The target was a bacterial RNA-binding protein.

Target sequence: MSDHKGQIVRATAGRDKEGIFCVMGVEKETGRLLLADGKRRRAAHPKAKKPRHVETLTQPDRPFDHPAIQKLKQGEPVSDRELRRALAAFKEGITLGER

Starting nanobody (VHH) sequence: EVQLLESGGGEVQPGGSLRLSCAASGFTISQYGMSWYRQAPGKQREWVSVILRNGNRAYAESVKGRFTISRDNAKNTLYLQMSSLRAEDTAVYYCAKIILRGGKLFDYWGQGTLVTVKP

Predicted structure:
């Protein structure tokens, strides 16, 4: 029900396609996920996306272990900078990158 | 040269099980995130599961509890153990290597293996 907050996802459609985002919450009337990355999608103005338009990279019972994610799950505000740092740390651990 | 070769597809009864394999060459599977996708006739590709470089796994809601992603690093092979199969699981299944580029994730796809769940 409210297990989505703090999940990290990849968008699969639209202008955000292939980008990595954090779920800030769920829009209750629509069930849409509120996505932010602290960059193009700011924490204060997350983008609502249908769940079928994301691929989850974490599960609710095993969230990414990072202070910003913990703050978010506890209901505390998270800044754009904190989001950017959390997502950068996450990206380093998931696959090899390109420069 | 990077290659991904899926196998293990076939026909199965509802409620049955199959294990798909994806043999990787040209790279070390443990260094990359790896995923499974599927595409049913006339439909868009659907993400199924991912295993991250650190071993953490995630699943699409439609397969959670029924499918298990795993890898054997010594054999450089990715697996998808499928159980409690349903007609809606009929699709061509693809494995994919995940590459981080410019802050985004991109996929290199294999050739696919067909899974048919009989009515």

All structures and binding effects described here were predicted by computation, and none was measured.

## Round 1: Y59Q+L100T

The binder's Tyr59 in CDR2 grazed target Thr56 and Gln59, while its Leu100 in CDR3 rested against target Lys91 and Gly97 and shared a backbone hydrogen bond with Leu96. Weaker binding was computed for Y59Q+L100T than for the starting design, which remained the current lead.

Thr100 kept that bond, added another to target Glu98 and touched Thr95, but left Lys91 and Gly97. Binder Phe106 also parted from target Glu18. Lost packing may have outweighed the added bond, although neither change was tested alone.

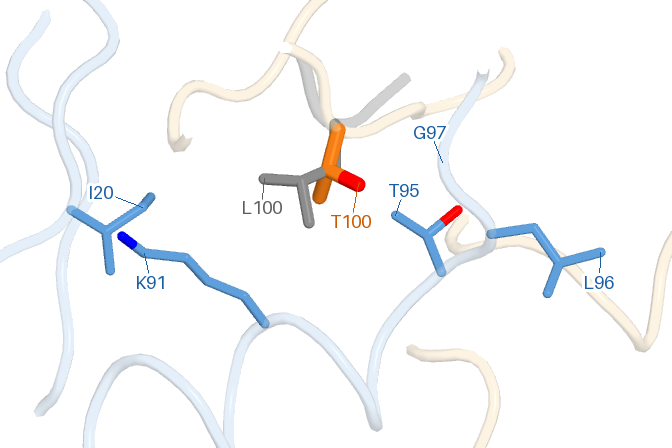
L100T is shown with the old side chain in gray, the new one in orange, and target Ile20, Lys91, Thr95, Leu96 and Gly97 in blue. The close-ups each come from a single predicted structure, whose polar contacts are dashed; the text follows the consensus of the predictions, so the two can differ.

## Round 2: A58N

Ala58 in CDR2 lay against target Thr56 and Gln59. Grafting A58N onto the current lead loosened its predicted grip. The variant could not be placed reliably on the target, perhaps because the larger, polar amide fitted poorly where a methyl group had sat.

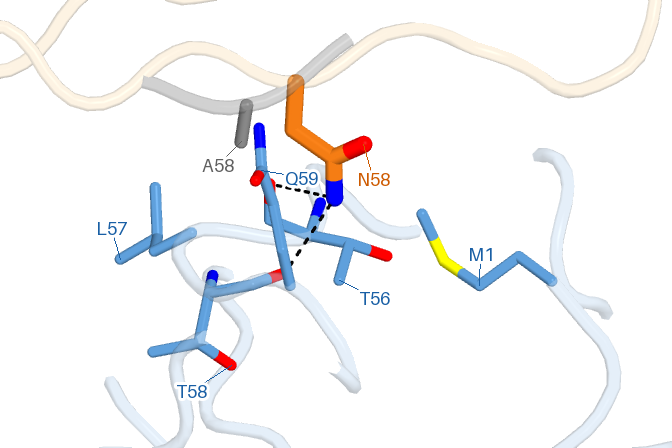
A58N is shown beside target Thr56, Leu57, Thr58 and Gln59.

## Round 3: L100Y

This change put an aromatic ring in place of binder Leu100, which touched target Lys91 and Gly97 and bonded to the Leu96 backbone. The variant's affinity was estimated to be far lower than that of the current lead. No dependable binding arrangement emerged. A long, rigid tyrosine may not have fitted the space that leucine occupied.

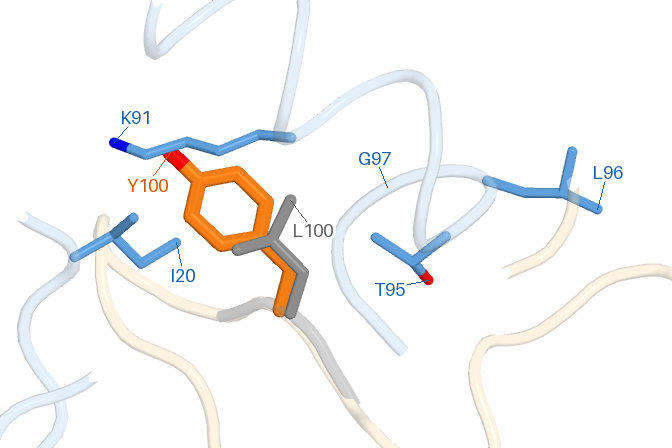
L100Y is shown among target Ile20, Lys91, Thr95, Leu96 and Gly97.

## Round 4: Q31D

Gln31 in CDR1 leaned on target Leu96, and their backbones shared a hydrogen bond. Q31D was predicted to leave binding essentially unchanged, and the current lead was retained. Asp31 preserved both contacts. A bond between backbones needs no particular side chain, which probably explains the tolerance.

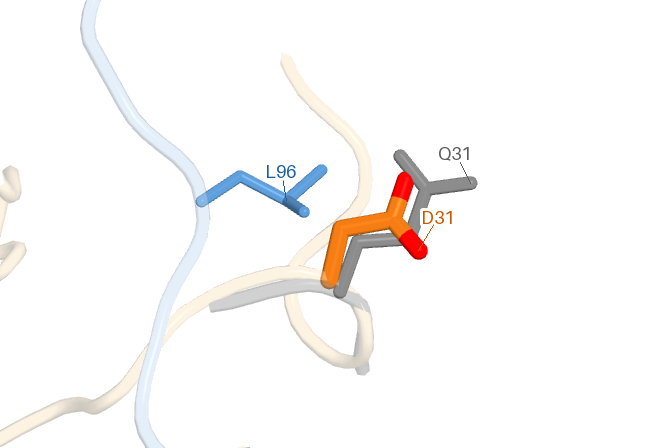
Q31D is shown next to target Leu96.

## Round 5: R53Y+I99N

Arg53 in CDR2 lay along target Ile94, Thr95 and Leu96, with a backbone hydrogen bond to Ile94, while Ile99 in CDR3 touched target Glu98. Much weaker binding was computed for R53Y+I99N than for the current lead.

The complex could not be modelled with confidence. Tyrosine may have failed to follow the path of the flexible arginine, or asparagine may have given up useful nonpolar contact, but the two effects could not be separated.

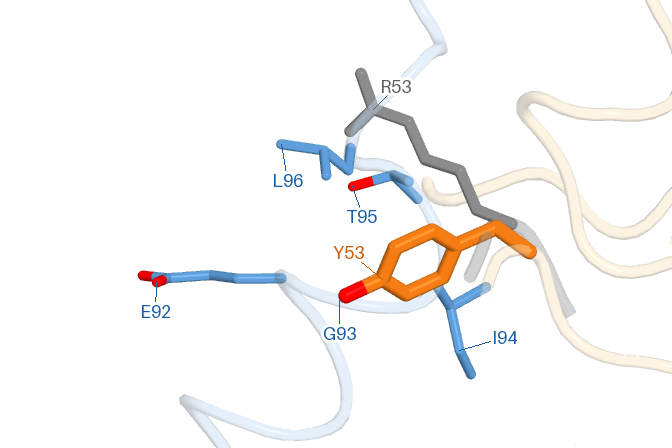
R53Y is shown along the target stretch from Glu92 to Leu96.

## Round 6: G33A

Gly33 in CDR1 used its backbone to hydrogen-bond with target Ile94 and Thr95. Adding G33A to the current lead improved its predicted grip, and the change was carried forward.

Ala33 made the same bonds, and binder Phe106 lost contact with target Glu18, so the contacts did not explain the gain. Alanine restricts the backbone more than glycine does and may have steadied it in the bonding conformation.

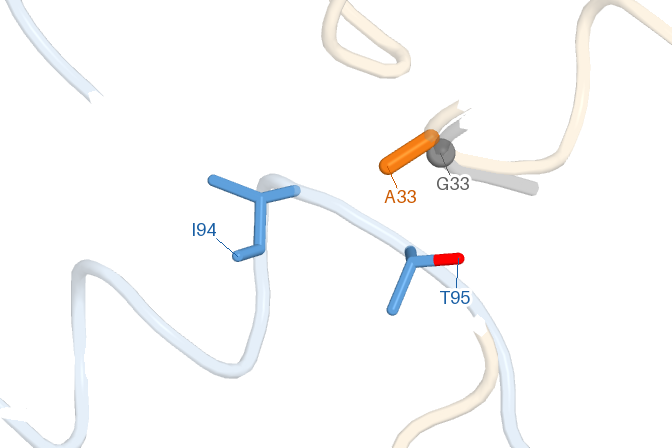
G33A is shown facing target Ile94 and Thr95.

## Round 7: I98L

The backbone of Ile98 in CDR3 formed a hydrogen bond with target Thr95. The I98L variant's affinity was estimated to be higher than that of the current lead, which it replaced.

Leu98 retained the bond. Elsewhere, binder Gln31 regained its backbone bond with target Leu96 and binder Phe106 returned to target Glu18, while binder Ala58 lost a contact with target Leu57. Moving the side-chain branch one carbon outward may have helped the neighboring loops settle.

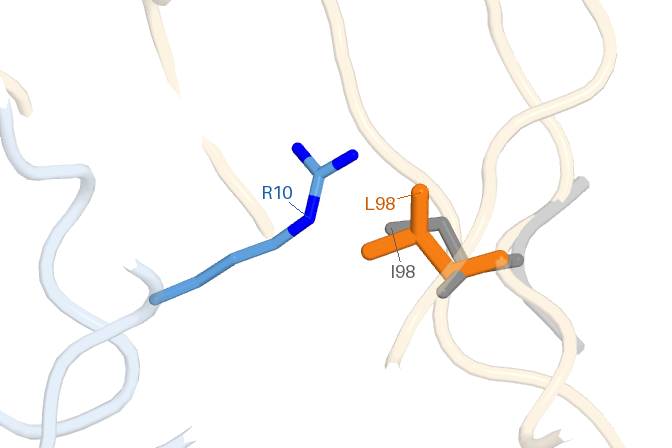
I98L is shown with target Arg10.

## Round 8: A33D+K104H

Binder Ala33 bonded through its backbone to target Ile94 and Thr95, and Lys104 in CDR3 rested on target Glu18. A33D+K104H was predicted to weaken binding greatly relative to the current lead.

No trustworthy complex was obtained. Aspartate may have forced a charge into a closely paired stretch of backbone, or histidine may have removed a helpful positive charge beside target Glu18.

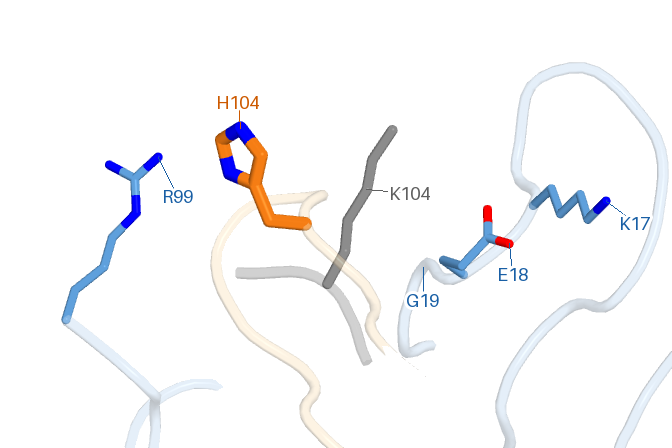
K104H is laid onto the earlier design's pose near target Lys17, Glu18, Gly19 and Arg99.

## Round 9: L100H

In the current lead, Leu100 touched target Lys91 and shared a backbone bond with target Leu96. Weaker binding was computed for L100H.

His100 kept both contacts, reached target Thr95 and Gly97, and added a backbone bond to Glu98, while binder Leu105 lost touch with target Leu57. Extra contacts thus did not guarantee a benefit. The polar ring probably matched the hydrocarbon stem of target Lys91 less well than leucine did.

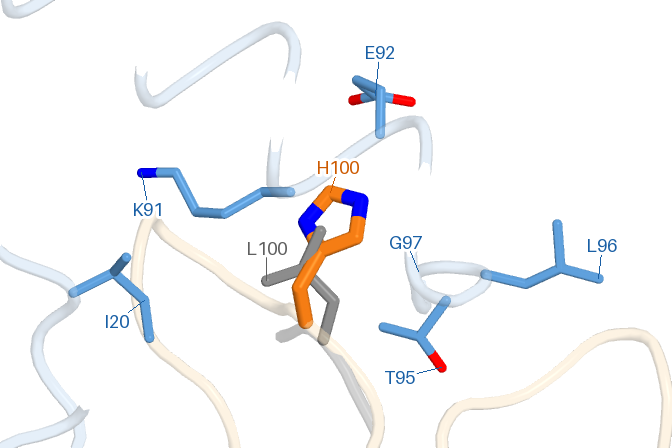
L100H is shown among target Ile20, Lys91, Glu92, Thr95, Leu96 and Gly97.

## Round 10: N54S+K97N

Asn54 in CDR2 only brushed target Gly93, and Lys97 in CDR3 had no lasting contact with the target. Grafting N54S+K97N onto the current lead sharply loosened its modelled grip. The variant's placement was uncertain, and the sparse original contacts did not account for so large a loss.

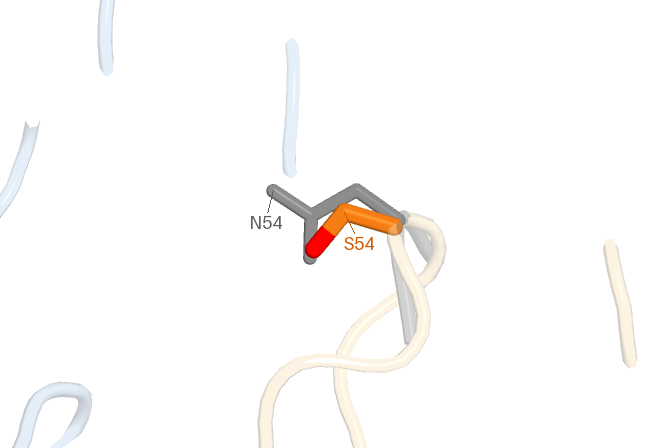
N54S is laid onto the earlier design's pose, with no target residue near enough to draw.

## Round 11: K97N

Here binder Lys97, which had no steady partner on the target, was changed alone. The K97N variant's affinity was estimated to be far below that of the current lead.

Again no reliable arrangement appeared. K97N was therefore sufficient for a large loss, leaving the effect of N54S unknown. Lysine at the base of CDR3 may have supported the loop's shape or supplied a favorable charge.

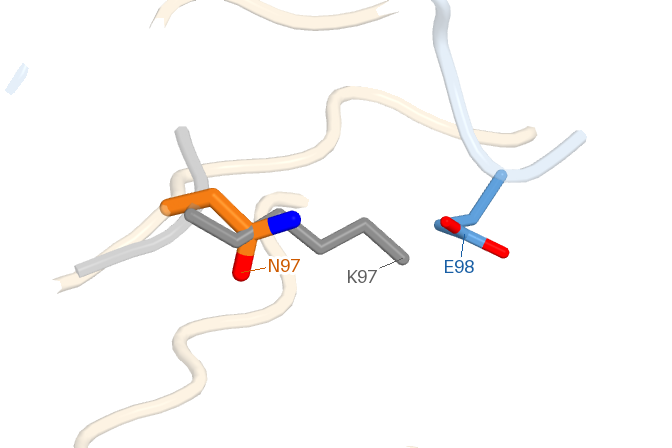
K97N is laid onto the earlier design's pose with target Glu98.

## Round 12: Q31D

Binder Gln31 still touched target Leu96 and bonded to its backbone, now in a design carrying G33A+I98L. Q31D was predicted to leave the current lead's binding about the same and was not adopted. Asp31 again kept both contacts, suggesting that the glutamine amide contributed little.

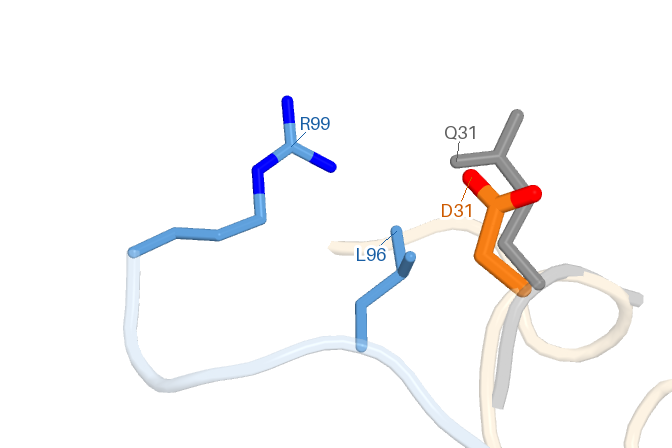
Q31D is shown near target Leu96 and Arg99.

## Round 13: A33G+F106Y

Binder Ala33 hydrogen-bonded to target Ile94 and Thr95, while Phe106 in CDR3 lay against target Glu18. Binding computed for A33G+F106Y was weaker than for the current lead.

Tyr106 stayed on target Glu18, but Gly33 kept only the bond to Ile94. Binder Leu100 lost its backbone bond with target Leu96, although binder Leu105 gained contact with target Ile94. A more mobile glycine backbone would agree with round 6, but the tyrosine hydroxyl may also have contributed.

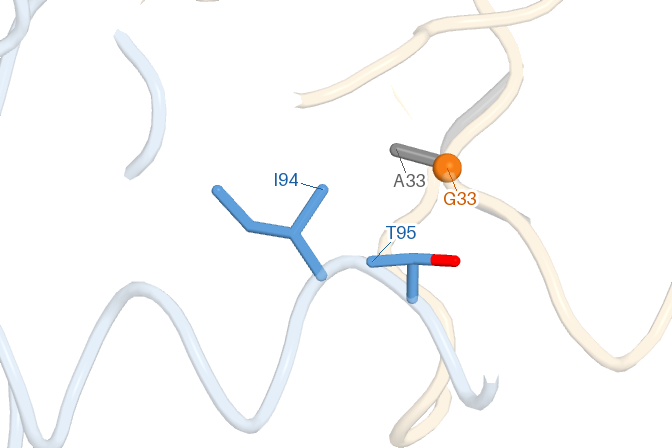
A33G is shown facing target Ile94 and Thr95.

## Round 14: F106R

This change replaced the ring of binder Phe106, which rested on target Glu18, with a positively charged side chain. Introducing F106R into the current lead greatly loosened its predicted grip.

The variant had no well-defined position on the target, so there was no evidence of a salt bridge to Glu18. The ring may have helped organize CDR3, and arginine may also have been repelled by target Arg10.

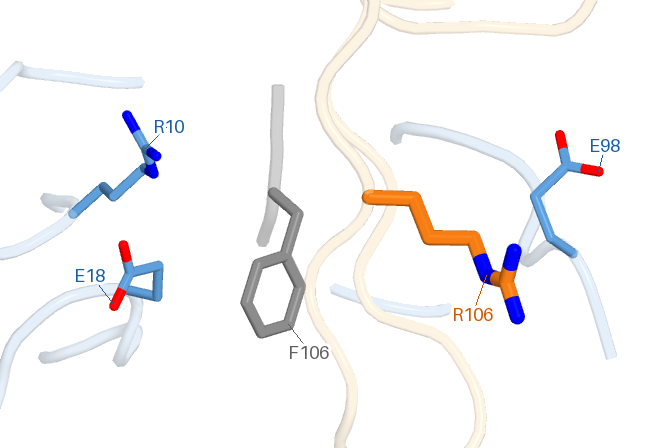
F106R is laid onto the earlier design's pose among target Arg10, Glu18 and Glu98.

## Round 15: R57T+I99V

Arg57 in CDR2 skimmed target Gln59, and binder Ile99 lay against target Gly97 and Glu98. The R57T+I99V variant's affinity was estimated to be higher than that of the current lead, and both changes were carried forward.

Thr57 and Val99 kept their predecessors' contacts. Binder Leu100 gained contact with target Thr95 and a backbone bond to Glu98, and binder Asp107 settled against target Arg10. The smaller valine may have let CDR3 sit closer, though the benefit could not be assigned to either change alone.

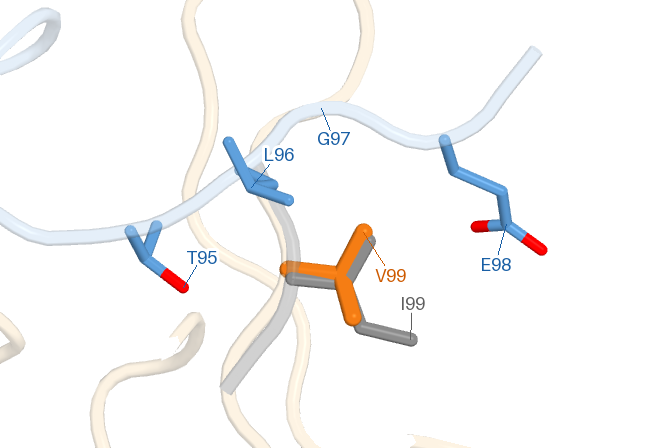
I99V is shown along target Thr95, Leu96, Gly97 and Glu98.

## Round 16: R53E

This change reversed the charge of binder Arg53, which stretched across target Ile94, Thr95 and Leu96 and bonded to the Ile94 backbone. R53E was predicted to weaken the current lead's binding severely.

The binder shifted, and Glu53 touched only target Leu96. In CDR1, Gln31 lost its bond to target Leu96, Tyr32 lost its contact with that residue, and Ala33 lost its bond to target Thr95. Arginine's reach, and possibly its charge, appeared to help hold this target segment against both loops.

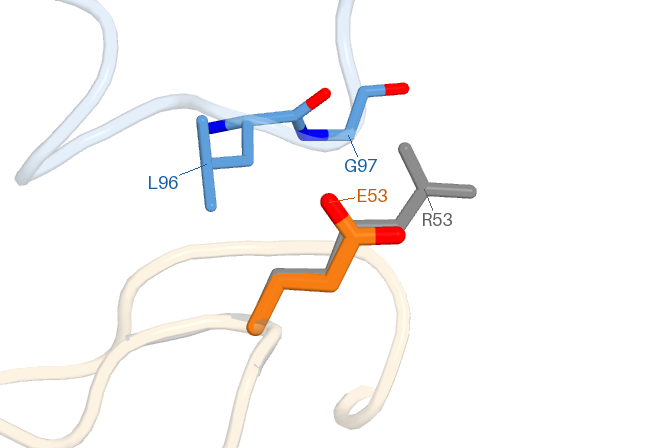
R53E is shown near target Leu96 and Gly97, with the old binder laid onto the new pose.

## Round 17: Q31L+A58L

Binder Gln31 touched and hydrogen-bonded to target Leu96, while binder Ala58 sat against target Thr56 and Gln59. Far weaker binding was computed for Q31L+A58L than for the current lead.

No convincing complex was found. Crowding at position 58 would fit both this result and that of A58N, but a cost from Leu31 could not be excluded.

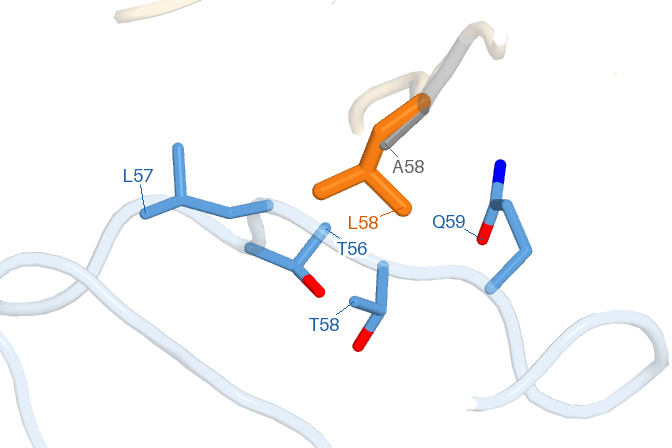
A58L is laid onto the earlier design's pose beside target Thr56, Leu57, Thr58 and Gln59.

## Round 18: D107F

Asp107 in CDR3 lay against target Arg10 and formed a salt bridge with it, while also sitting near the like-charged target Glu18. Grafting D107F onto the current lead greatly loosened its expected grip.

The variant could not be positioned with any certainty. Phenylalanine is bulky and cannot form a salt bridge, and these costs probably exceeded any relief from the repulsion of Glu18.

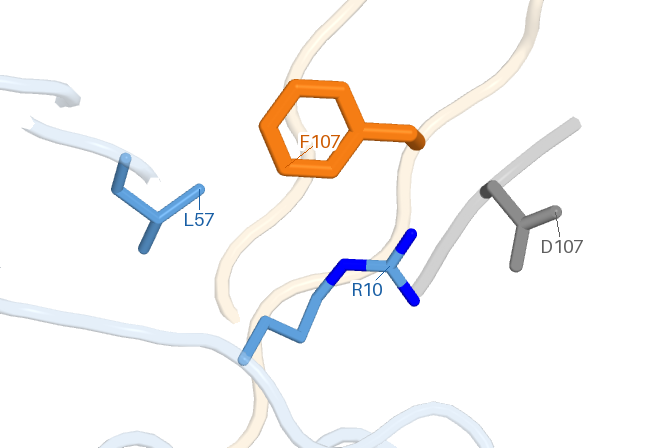
D107F is shown with target Arg10 and Leu57.

## The resulting design

The best design overall was the one from round 15, carrying G33A+R57T+I98L+I99V. Its predicted binding was far stronger than that of the starting nanobody, and its interface was modelled with confidence.

Final sequence: EVQLLESGGGEVQPGGSLRLSCAASGFTISQYAMSWYRQAPGKQREWVSVILRNGNTAYAESVKGRFTISRDNAKNTLYLQMSSLRAEDTAVYYCAKLVLRGGKLFDYWGQGTLVTVKP

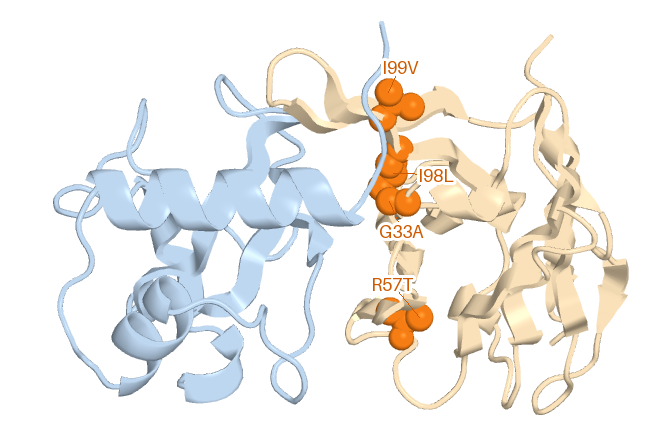
The whole final complex is shown with the target in pale blue, the binder in pale orange, and the side chains that differ from the start as orange spheres.

## What the target wants from a binder

The predictions favored a binder that held the target segment from Ile94 to Glu98 through backbone hydrogen bonds at binder positions 31, 33, 53, 98 and 100. The preferred side chains were a small alanine at 33, a long, positive arginine at 53, and aliphatic leucines at 98 and 100. Position 31 accepted glutamine or aspartate, and the compact Val99 was favored in combination with Thr57.

Around target Arg10 and Glu18, the predictions favored an acidic Asp107 and an aromatic Phe106 on the binder. Its Leu105 lay against target Arg10, Ile20 and Leu57, its framework Tyr37 and Trp47 met target Glu55, and its Leu52 covered target Phe90 and Ile94, although these positions were never varied.

The results argued against enlarging binder Ala58, placing polar or aromatic residues at 100, reversing the charge at 53, putting arginine at 106, or trading the salt bridge at 107 for a ring. They also favored keeping binder Lys97, whose replacement by asparagine was predicted to be very costly even though it made no steady contact with the target.